# Binding a greasy helix beside an acidic loop: a nanobody against an S100 protein

The target is an S100 protein from Amniota, one of a family of small calcium-binding proteins. The chosen site poses a mixed chemical problem. One part is helix surface lined with greasy side chains, which favor close, water-excluding contact. Next to it runs a loop rich in acidic and polar groups, which call for charge and hydrogen bonding. A binder has to satisfy both at once.

The binder is a nanobody, a single antibody domain that touches its target mainly through three loops, CDR1, CDR2 and CDR3. Every structure and every change in binding described here is a model's computed estimate; none was measured in a laboratory. Residues are numbered sequentially along each chain shown, not by an antibody scheme.

Target sequence: MPTQLEMAMDTMIRIFHRYSCKEGDRFKLNKGELKLLLQRELTEFLSCQKDPQLVDKIMQDLDANKDNEVDFNEFVVMVAALTVACNDYFVEQLKKKGK

Starting nanobody: EVQLQASGGGLVQPGGSLRLSCAASGILIMFYDMSWYRQAPGKQREVVATITFDGRTDYQDSVEGRFTISRDMAKNTVYLQMNSLKPEDTAVYFCNANSIIHPSREYWGQGTQVTVSS

This is the structural model for those sequences.
Amino acid sequence: MPTQLEMAMDTMIRIFHRYSCKEGDRFKLNKGELKLLLQRELTEFLSCQKDPQLVDKIMQDLDANKDNEVDFNEFVVMVAALTVACNDYFVEQLKKKGK
Amino acid sequence: EVQLQASGGGLVQPGGSLRLSCAASGILIMFYDMSWYRQAPGKQREVVATITFDGRTDYQDSVEGRFTISRDMAKNTVYLQMNSLKPEDTAVYFCNANSIIHPSREYWGQGTQVTVSS
Repeated sequence: MPTQLEMAMDTMIRIFHRYSCKEGDRFKLNKGELKLLLQRELTEFLSCQKDPQLVDKIMQDLDANKDNEVDFNEFVVMVAALTVACNDYFVEQLKKKGK
Repeated sequence: EVQLQASGGGLVQPGGSLRLSCAASGILIMFYDMSWYRQAPGKQREVVATITFDGRTDYQDSVEGRFTISRDMAKNTVYLQMNSLKPEDTAVYFCNANSIIHPSREYWGQGTQVTVSS
């Protein structure tokens, strides 16, 4: 029986493929698929950053790097960076409460 | 368009302090390892300090303990606090961003002059 962390990892893999299989290369997210994934799956999670244009800025960053598609490895790195940013916010809030 | 705007350089006496800023636009620094480099006249450009996307820092031996790299994600800006400045620190300082998502991608700022004169 998988642990909660193992289930979270499996879920992340399944969600990536759910969006990548819709159009084009079944194992890469095009820009439209990635934007939809971020909007539908991560909007509440990303709200800790308090930037309603964050998804648009992420898409602009990807355009600057001239990458039309995101493979699974690149997706995992992106999720890691977003998770670090949200954890930093959580730690900052704990420090304001004296711990 | 990607821009890394470095500022905060100037003329300072030995033992003084300066704080450099690198304001990024067109990218989100949360997706980058950010570094400060410097280049003195006639010398090769060298890395001075790096802050990785996850907040870990690394410093050139000659500046460790005197310089501190930091970042502000809300302002999309990286800083270099330079204390106990020496004439050897005189150089043009450049901000660098290296993508963690696309490691072949990097961006450079125009640089800011730091002069430490005795």

In the starting model, CDR1 and CDR2 mostly cover the helices, while CDR3 spans helix and acidic loop. Each round below tests substitutions on the best design so far, the parent.

## 1. F53N and I101L

This pair scores far below the parent, which stays in place. In the parent, the binder's Phe53 in CDR2 rests against the target's Ala81, and Ile101 in CDR3 lies against Glu74 and Met78. With both substitutions, the model no longer settles on a reliable placement, so there are no new contacts to compare. Polar Asn is probably a poor stand-in for Phe against Ala81, but the pair cannot show which change matters more.

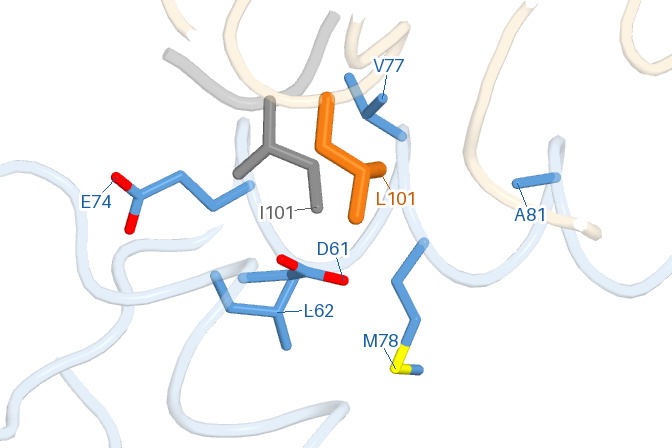
Close-up of I101L near the target's Glu74, Val77 and Met78, with the old side chain in gray, the new one in orange and target residues in blue. Here and below, any dashes link polar atoms that lie close in one sampled model; the text follows the consensus of the predictions, so the two can differ.

## 2. L28I and F53M

Again the pair scores far below the parent, and it is not carried forward. Leu28 in CDR1 covers the target's Lys57 and Ile58, while its backbone hydrogen-bonds to Asp61. Phe53 is the CDR2 residue against Ala81. Neither replacement is placed with confidence. Both newcomers are still greasy, so lost hydrophobicity is not an obvious cause; a difference in side-chain shape may be, though the contacts cannot confirm it.

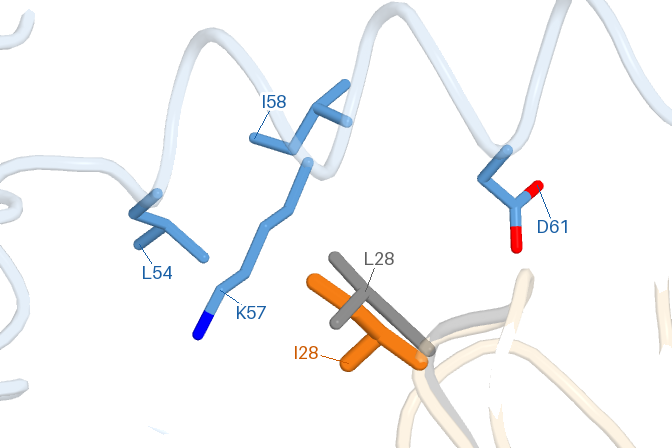
Close-up of L28I, laid onto the earlier design's pose, near the target's Leu54, Lys57, Ile58 and Asp61.

## 3. I101T and Y107L

The double variant scores far below the parent, which remains the starting design. Ile101 contacts Glu74 and Met78 on the target. Tyr107, also in CDR3, uses its side chain to hydrogen-bond with Asn65 and with the backbone of Ala64. The variant's placement is too uncertain to show what replaces these contacts. Thr is smaller and more polar than Ile, which plausibly suits Met78 less well, but the effect of Y107L is tangled up with it.

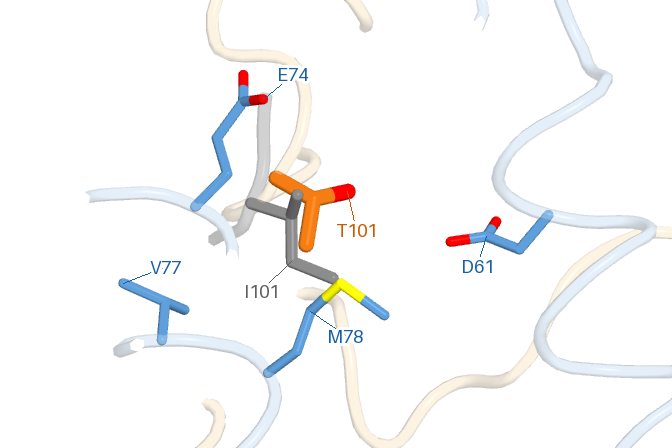
Close-up of I101T near the target's Asp61, Glu74, Val77 and Met78.

## 4. H102K and Y107R

This pair scores above the parent and becomes the new one. His102 in CDR3 already touches Asn65 and Asp67 and hydrogen-bonds to Asp67 and Glu74. Lys102 forms salt bridges with those two acids and adds a hydrogen bond to the backbone of Glu69. Arg107 keeps the bond to Ala64's backbone but gives up the one to Asn65, while the binder's Val2 now rests against Ala64. A positive charge between two acids is a likely source of the predicted gain, though the substitutions were not tested apart.

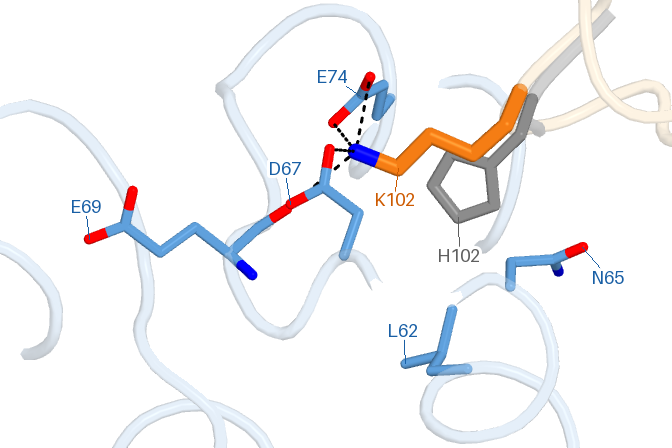
Close-up of H102K near the target's Asn65, Asp67, Glu69 and Glu74.

## 5. G26I and I101F

The result is a score far below the parent, which is kept. Gly26 in CDR1 sits near the target's Gln60, Asp61 and Ala64 but makes little contact with them. Ile101 is the CDR3 residue against Glu74 and Met78. The model offers no trustworthy position for either replacement. Phe is greasy like Ile but larger, so it may not fit in the same space; the added bulk at position 26 is an equally open suspect.

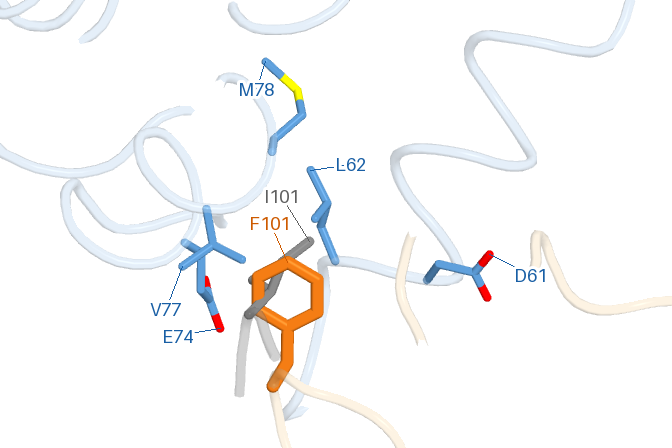
Close-up of I101F near the target's Leu62, Glu74, Val77 and Met78.

## 6. F31L and R107K

Together these substitutions score below the parent, a plain drop, and are set aside. Phe31 in CDR1 spreads over the target's Ile58, Met78, Ala81 and Leu82. Leu31 is left with only light contact near Asp61 and Ala81. At position 107, Lys loses Arg's hydrogen bond to the backbone of Ala64 and merely sits near Asn65. Leu's smaller, non-aromatic side chain probably covers less of the greasy surface, but both positions lose contact, so the blame may be shared.

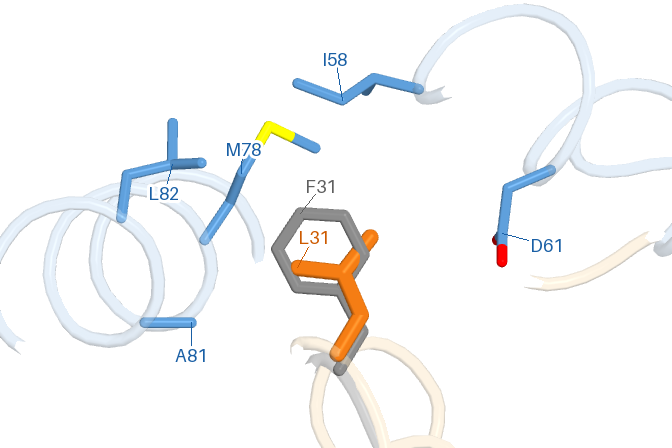
Close-up of F31L near the target's Ile58, Met78, Ala81 and Leu82.

## 7. I100L and R107Y

This variant is predicted to bind much more weakly than the parent, which stays. Ile100 in CDR3 rests against the target's Val77; Leu100 makes only slight contact there. Tyr107 hydrogen-bonds to Asn65 instead of the backbone of Ala64. Elsewhere, Val2 loses Ala64, and Tyr32 in CDR1 loses its contacts with Asp61. Ile and Leu are equally greasy and alike in size, so simple chemistry does not account for so large a drop.

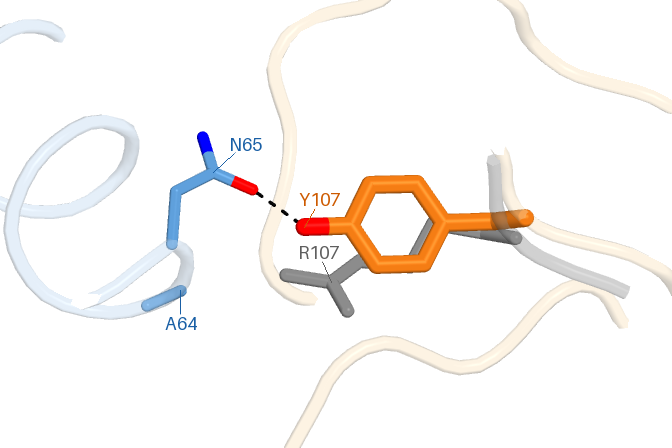
Close-up of R107Y near the target's Ala64 and Asn65.

## 8. F31Y and I101R

The pair scores far below the parent and goes no further. Phe31 covers Ile58, Met78, Ala81 and Leu82 on the target, and Ile101 covers Glu74 and Met78. The variant has no dependable modelled placement. Arg could in principle be drawn to acidic Glu74, but it also brings a charge to the greasy neighborhood of Met78, which is probably costly. Tyr31 changes at the same time, so its share is unknown.

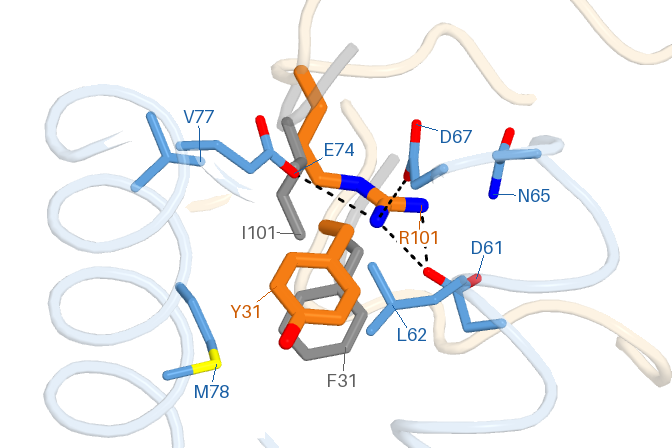
Close-up of F31Y and I101R near the target's Asp61, Asp67, Glu74 and Met78.

## 9. R105E and R107Y

These two leave the score about level with the parent, so the parent is retained. Arg105 in CDR3 touches Asn65 and hydrogen-bonds to its backbone; Glu105 keeps only the touch. Tyr107 trades the bond to Ala64's backbone for one to Asn65. Lys102 gains a hydrogen bond to the backbone of Asp67, while Val2 loses Ala64 and Tyr32 loses its bond to Asn65. Gains and losses may roughly cancel.

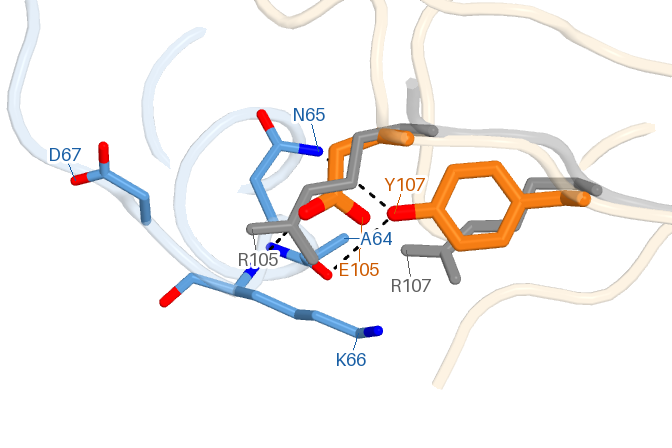
Close-up of R105E and R107Y near the target's Ala64, Asn65, Lys66 and Asp67.

## 10. Y32N

This single substitution scores above the parent and replaces it. Tyr32 in CDR1 lies against Asp61 and hydrogen-bonds to Asp61 and Asn65. Asn32 only comes near Asp61. In exchange, Phe31 now reaches Asp61 and Ile101 reaches Leu62, though Val2, Met30 and Arg105 each lose a contact. The direct contacts alone would not suggest a gain; perhaps the smaller side chain lets its neighbors settle better.

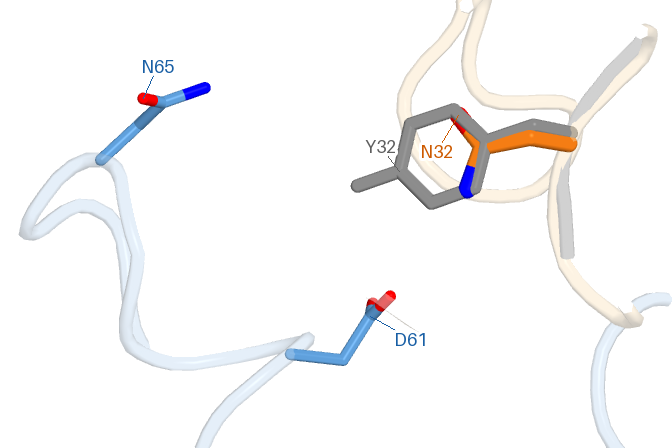
Close-up of Y32N near the target's Asp61 and Asn65.

## 11. K102R

Changing only this residue gives a score below the parent, a plain loss, and Lys102 remains. In the current parent, Lys102 pairs its charge with Glu74, lies against it, and hydrogen-bonds to the backbone of Glu69. Arg102 keeps the salt bridge and that hydrogen bond, adds one to the backbone of Leu62, and touches Asn68, but no longer lies against Glu74. The contact list does not explain the drop; the larger Arg may simply fit less comfortably.

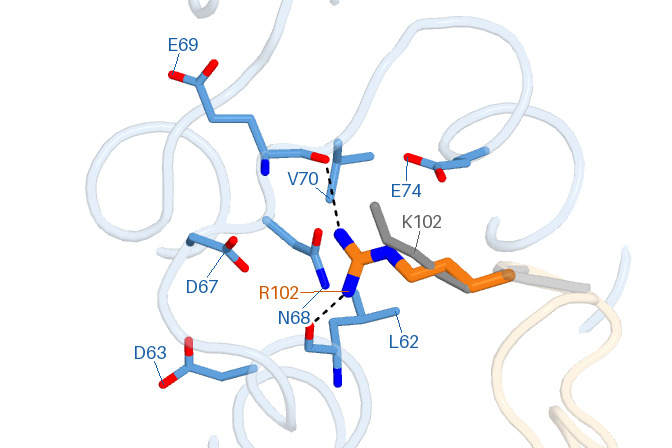
Close-up of K102R near the target's Leu62, Asn68, Glu69 and Glu74.

## 12. N32H and R105E

The double substitution scores above the parent and is carried forward. His32, like Asn32, only comes near Asp61. Position 105 changes more: Arg105 hovers near several target residues without firm contact, whereas Glu105 rests against Asn65 and hydrogen-bonds to the backbone of Lys66. Lys102 also regains a salt bridge with Asp67 and touches Asn65, Met30 returns to Leu82, and Ile101 lets go of Leu62. The firmer hold at 105 may contribute to the predicted gain, but the pair does not isolate it.

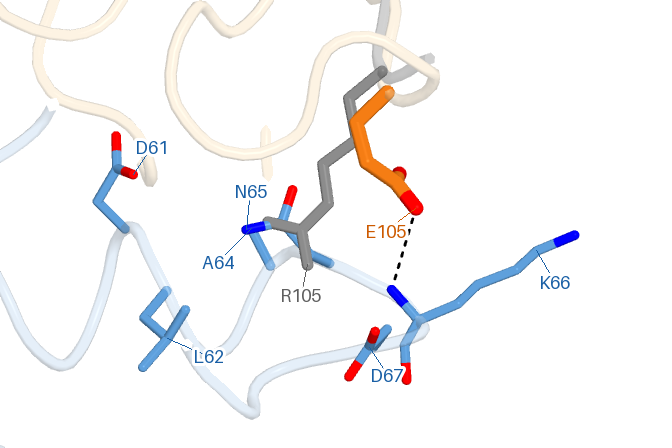
Close-up of R105E near the target's Asn65, Lys66 and Asp67.

## 13. F31L

Tested alone, this substitution scores below the parent, a plain loss, so Phe31 stays. Phe31 touches Ile58, Asp61, Met78, Ala81 and Leu82. Leu31 keeps only Asp61. The likely reason is size: without the broad aromatic ring, the side chain leaves the greasy helix residues uncovered.

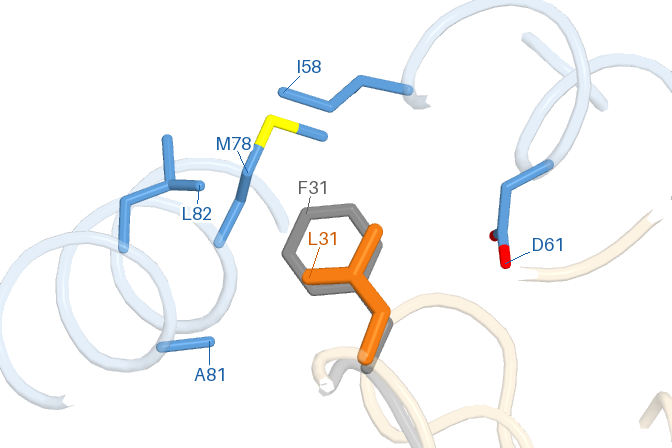
Close-up of F31L near the target's Ile58, Asp61, Met78, Ala81 and Leu82.

## 14. T52L and R107F

The score is essentially unchanged, and the parent is kept. Position 52 in CDR2 has no lasting contact with the target, either as Thr or as Leu. Arg107 lies against Ala64 and hydrogen-bonds to its backbone; Phe107 keeps the first contact and loses the second. Greasy contact with Ala64 may be enough to hold this spot, unless T52L is masking a small cost.

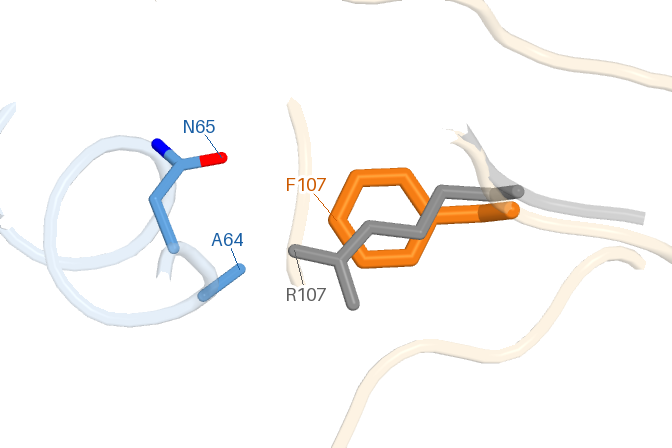
Close-up of R107F near the target's Ala64 and Asn65.

## 15. G26R and N98R

This pair scores above the parent and becomes the new one. Gly26 had only grazed the target; Arg26 forms a hydrogen bond between its backbone and that of Asp61. Residue 98 in CDR3 has no steady contact before or after, and Arg107 loses its touch on Ala64. Two added positive charges may suit a target surface rich in acids, even without direct salt bridges, but their separate contributions are unknown.

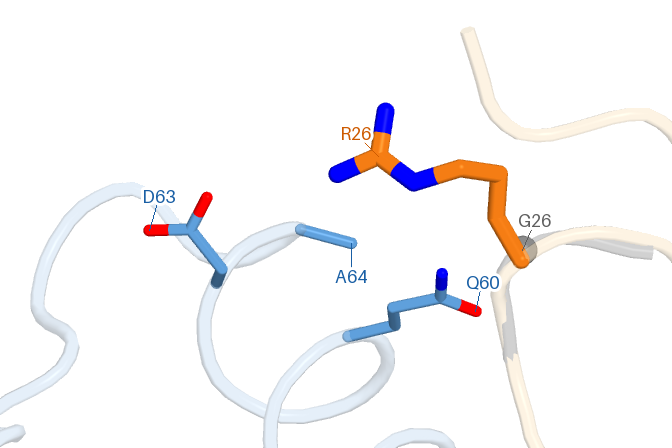
Close-up of G26R near the target's Gln60, Asp63 and Ala64.

## 16. F31W and H32K

The variant is predicted to bind far more weakly than the parent, which stays. On paper it looks well connected: Trp31 keeps all of Phe31's contacts and adds a hydrogen bond to Asp61, and Lys32 forms a salt bridge with the same acid. Yet Arg26 loses its backbone bond to Asp61, Lys102 its bond to Asp67's backbone, and Glu105 its bond to Lys66's backbone. The new contacts may come at the expense of old ones, although that hardly explains the size of the drop.

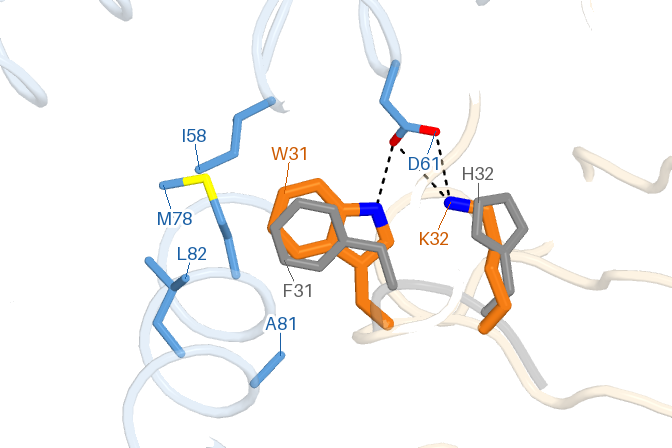
Close-up of F31W and H32K near the target's Ile58, Asp61, Met78, Ala81 and Leu82.

## 17. F31Y and D54N

The pair scores far below the parent and is not adopted. Phe31 covers Ile58, Asp61, Met78, Ala81 and Leu82, while Asp54 in CDR2 makes only marginal contact with Val84. The model gives no reliable placement for the variant. Tyr adds a polar group to a side chain surrounded largely by greasy ones, a plausible cost, but D54N could also play a part.

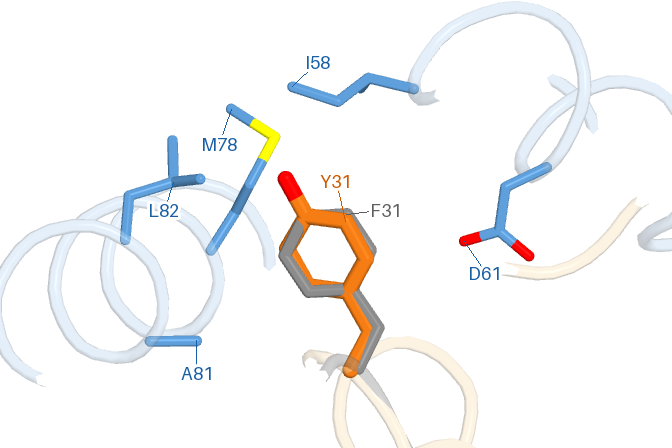
Close-up of F31Y near the target's Ile58, Asp61, Met78, Ala81 and Leu82.

## The best design

The design from round 15 is the overall best. It differs from the start by G26R, Y32H, N98R, H102K, R105E and Y107R, and is predicted to bind far more tightly.

Best nanobody: EVQLQASGGGLVQPGGSLRLSCAASRILIMFHDMSWYRQAPGKQREVVATITFDGRTDYQDSVEGRFTISRDMAKNTVYLQMNSLKPEDTAVYFCNARSIIKPSEERWGQGTQVTVSS

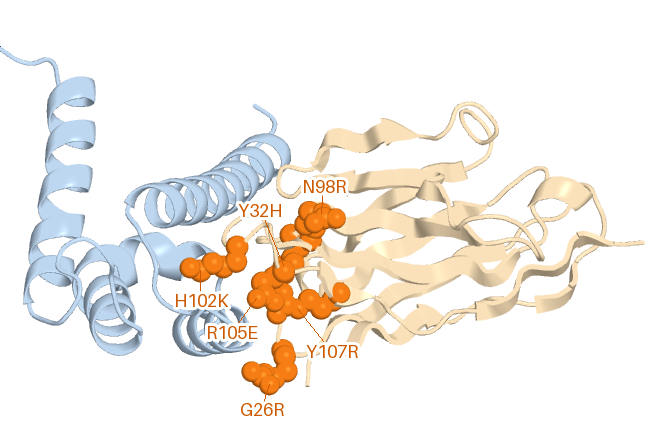
The whole final complex, with the target in pale blue, the binder in pale orange and the side chains that differ from the start as orange spheres.

## What this target wants from a binder

The predictions favor a greasy core against the helices. Phe31 is its best-supported member: Leu alone lowers the score, and the pairs containing Tyr or Trp fall much further. Ile101 looks similarly demanding, since Leu, Thr, Phe and Arg all appear in pairs that score far lower, though never alone. Leu28, Phe53 and Ile100 also seem worth keeping, with the same reservation.

Against the acidic loop, the predictions favor Lys at 102, where it can pair with Asp67 and Glu74. Arg there scores lower despite having the same charge, so fit seems to matter too. Glu105 can hold the backbone of Lys66, but its benefit appeared only alongside N32H; paired with R107Y in an earlier parent, it changed little.

At 32, Asn is favored over Tyr, and His is acceptable in the best design. Position 107 looks more forgiving: Arg serves well, and pairs containing Tyr or Phe can hold level. Arg at 26 and 98 is favored only as a pair.

What to avoid, on this evidence, is trimming or adding polarity to the greasy core, and judging a substitution by its new contacts alone. Round 16 gains a salt bridge and still scores far lower.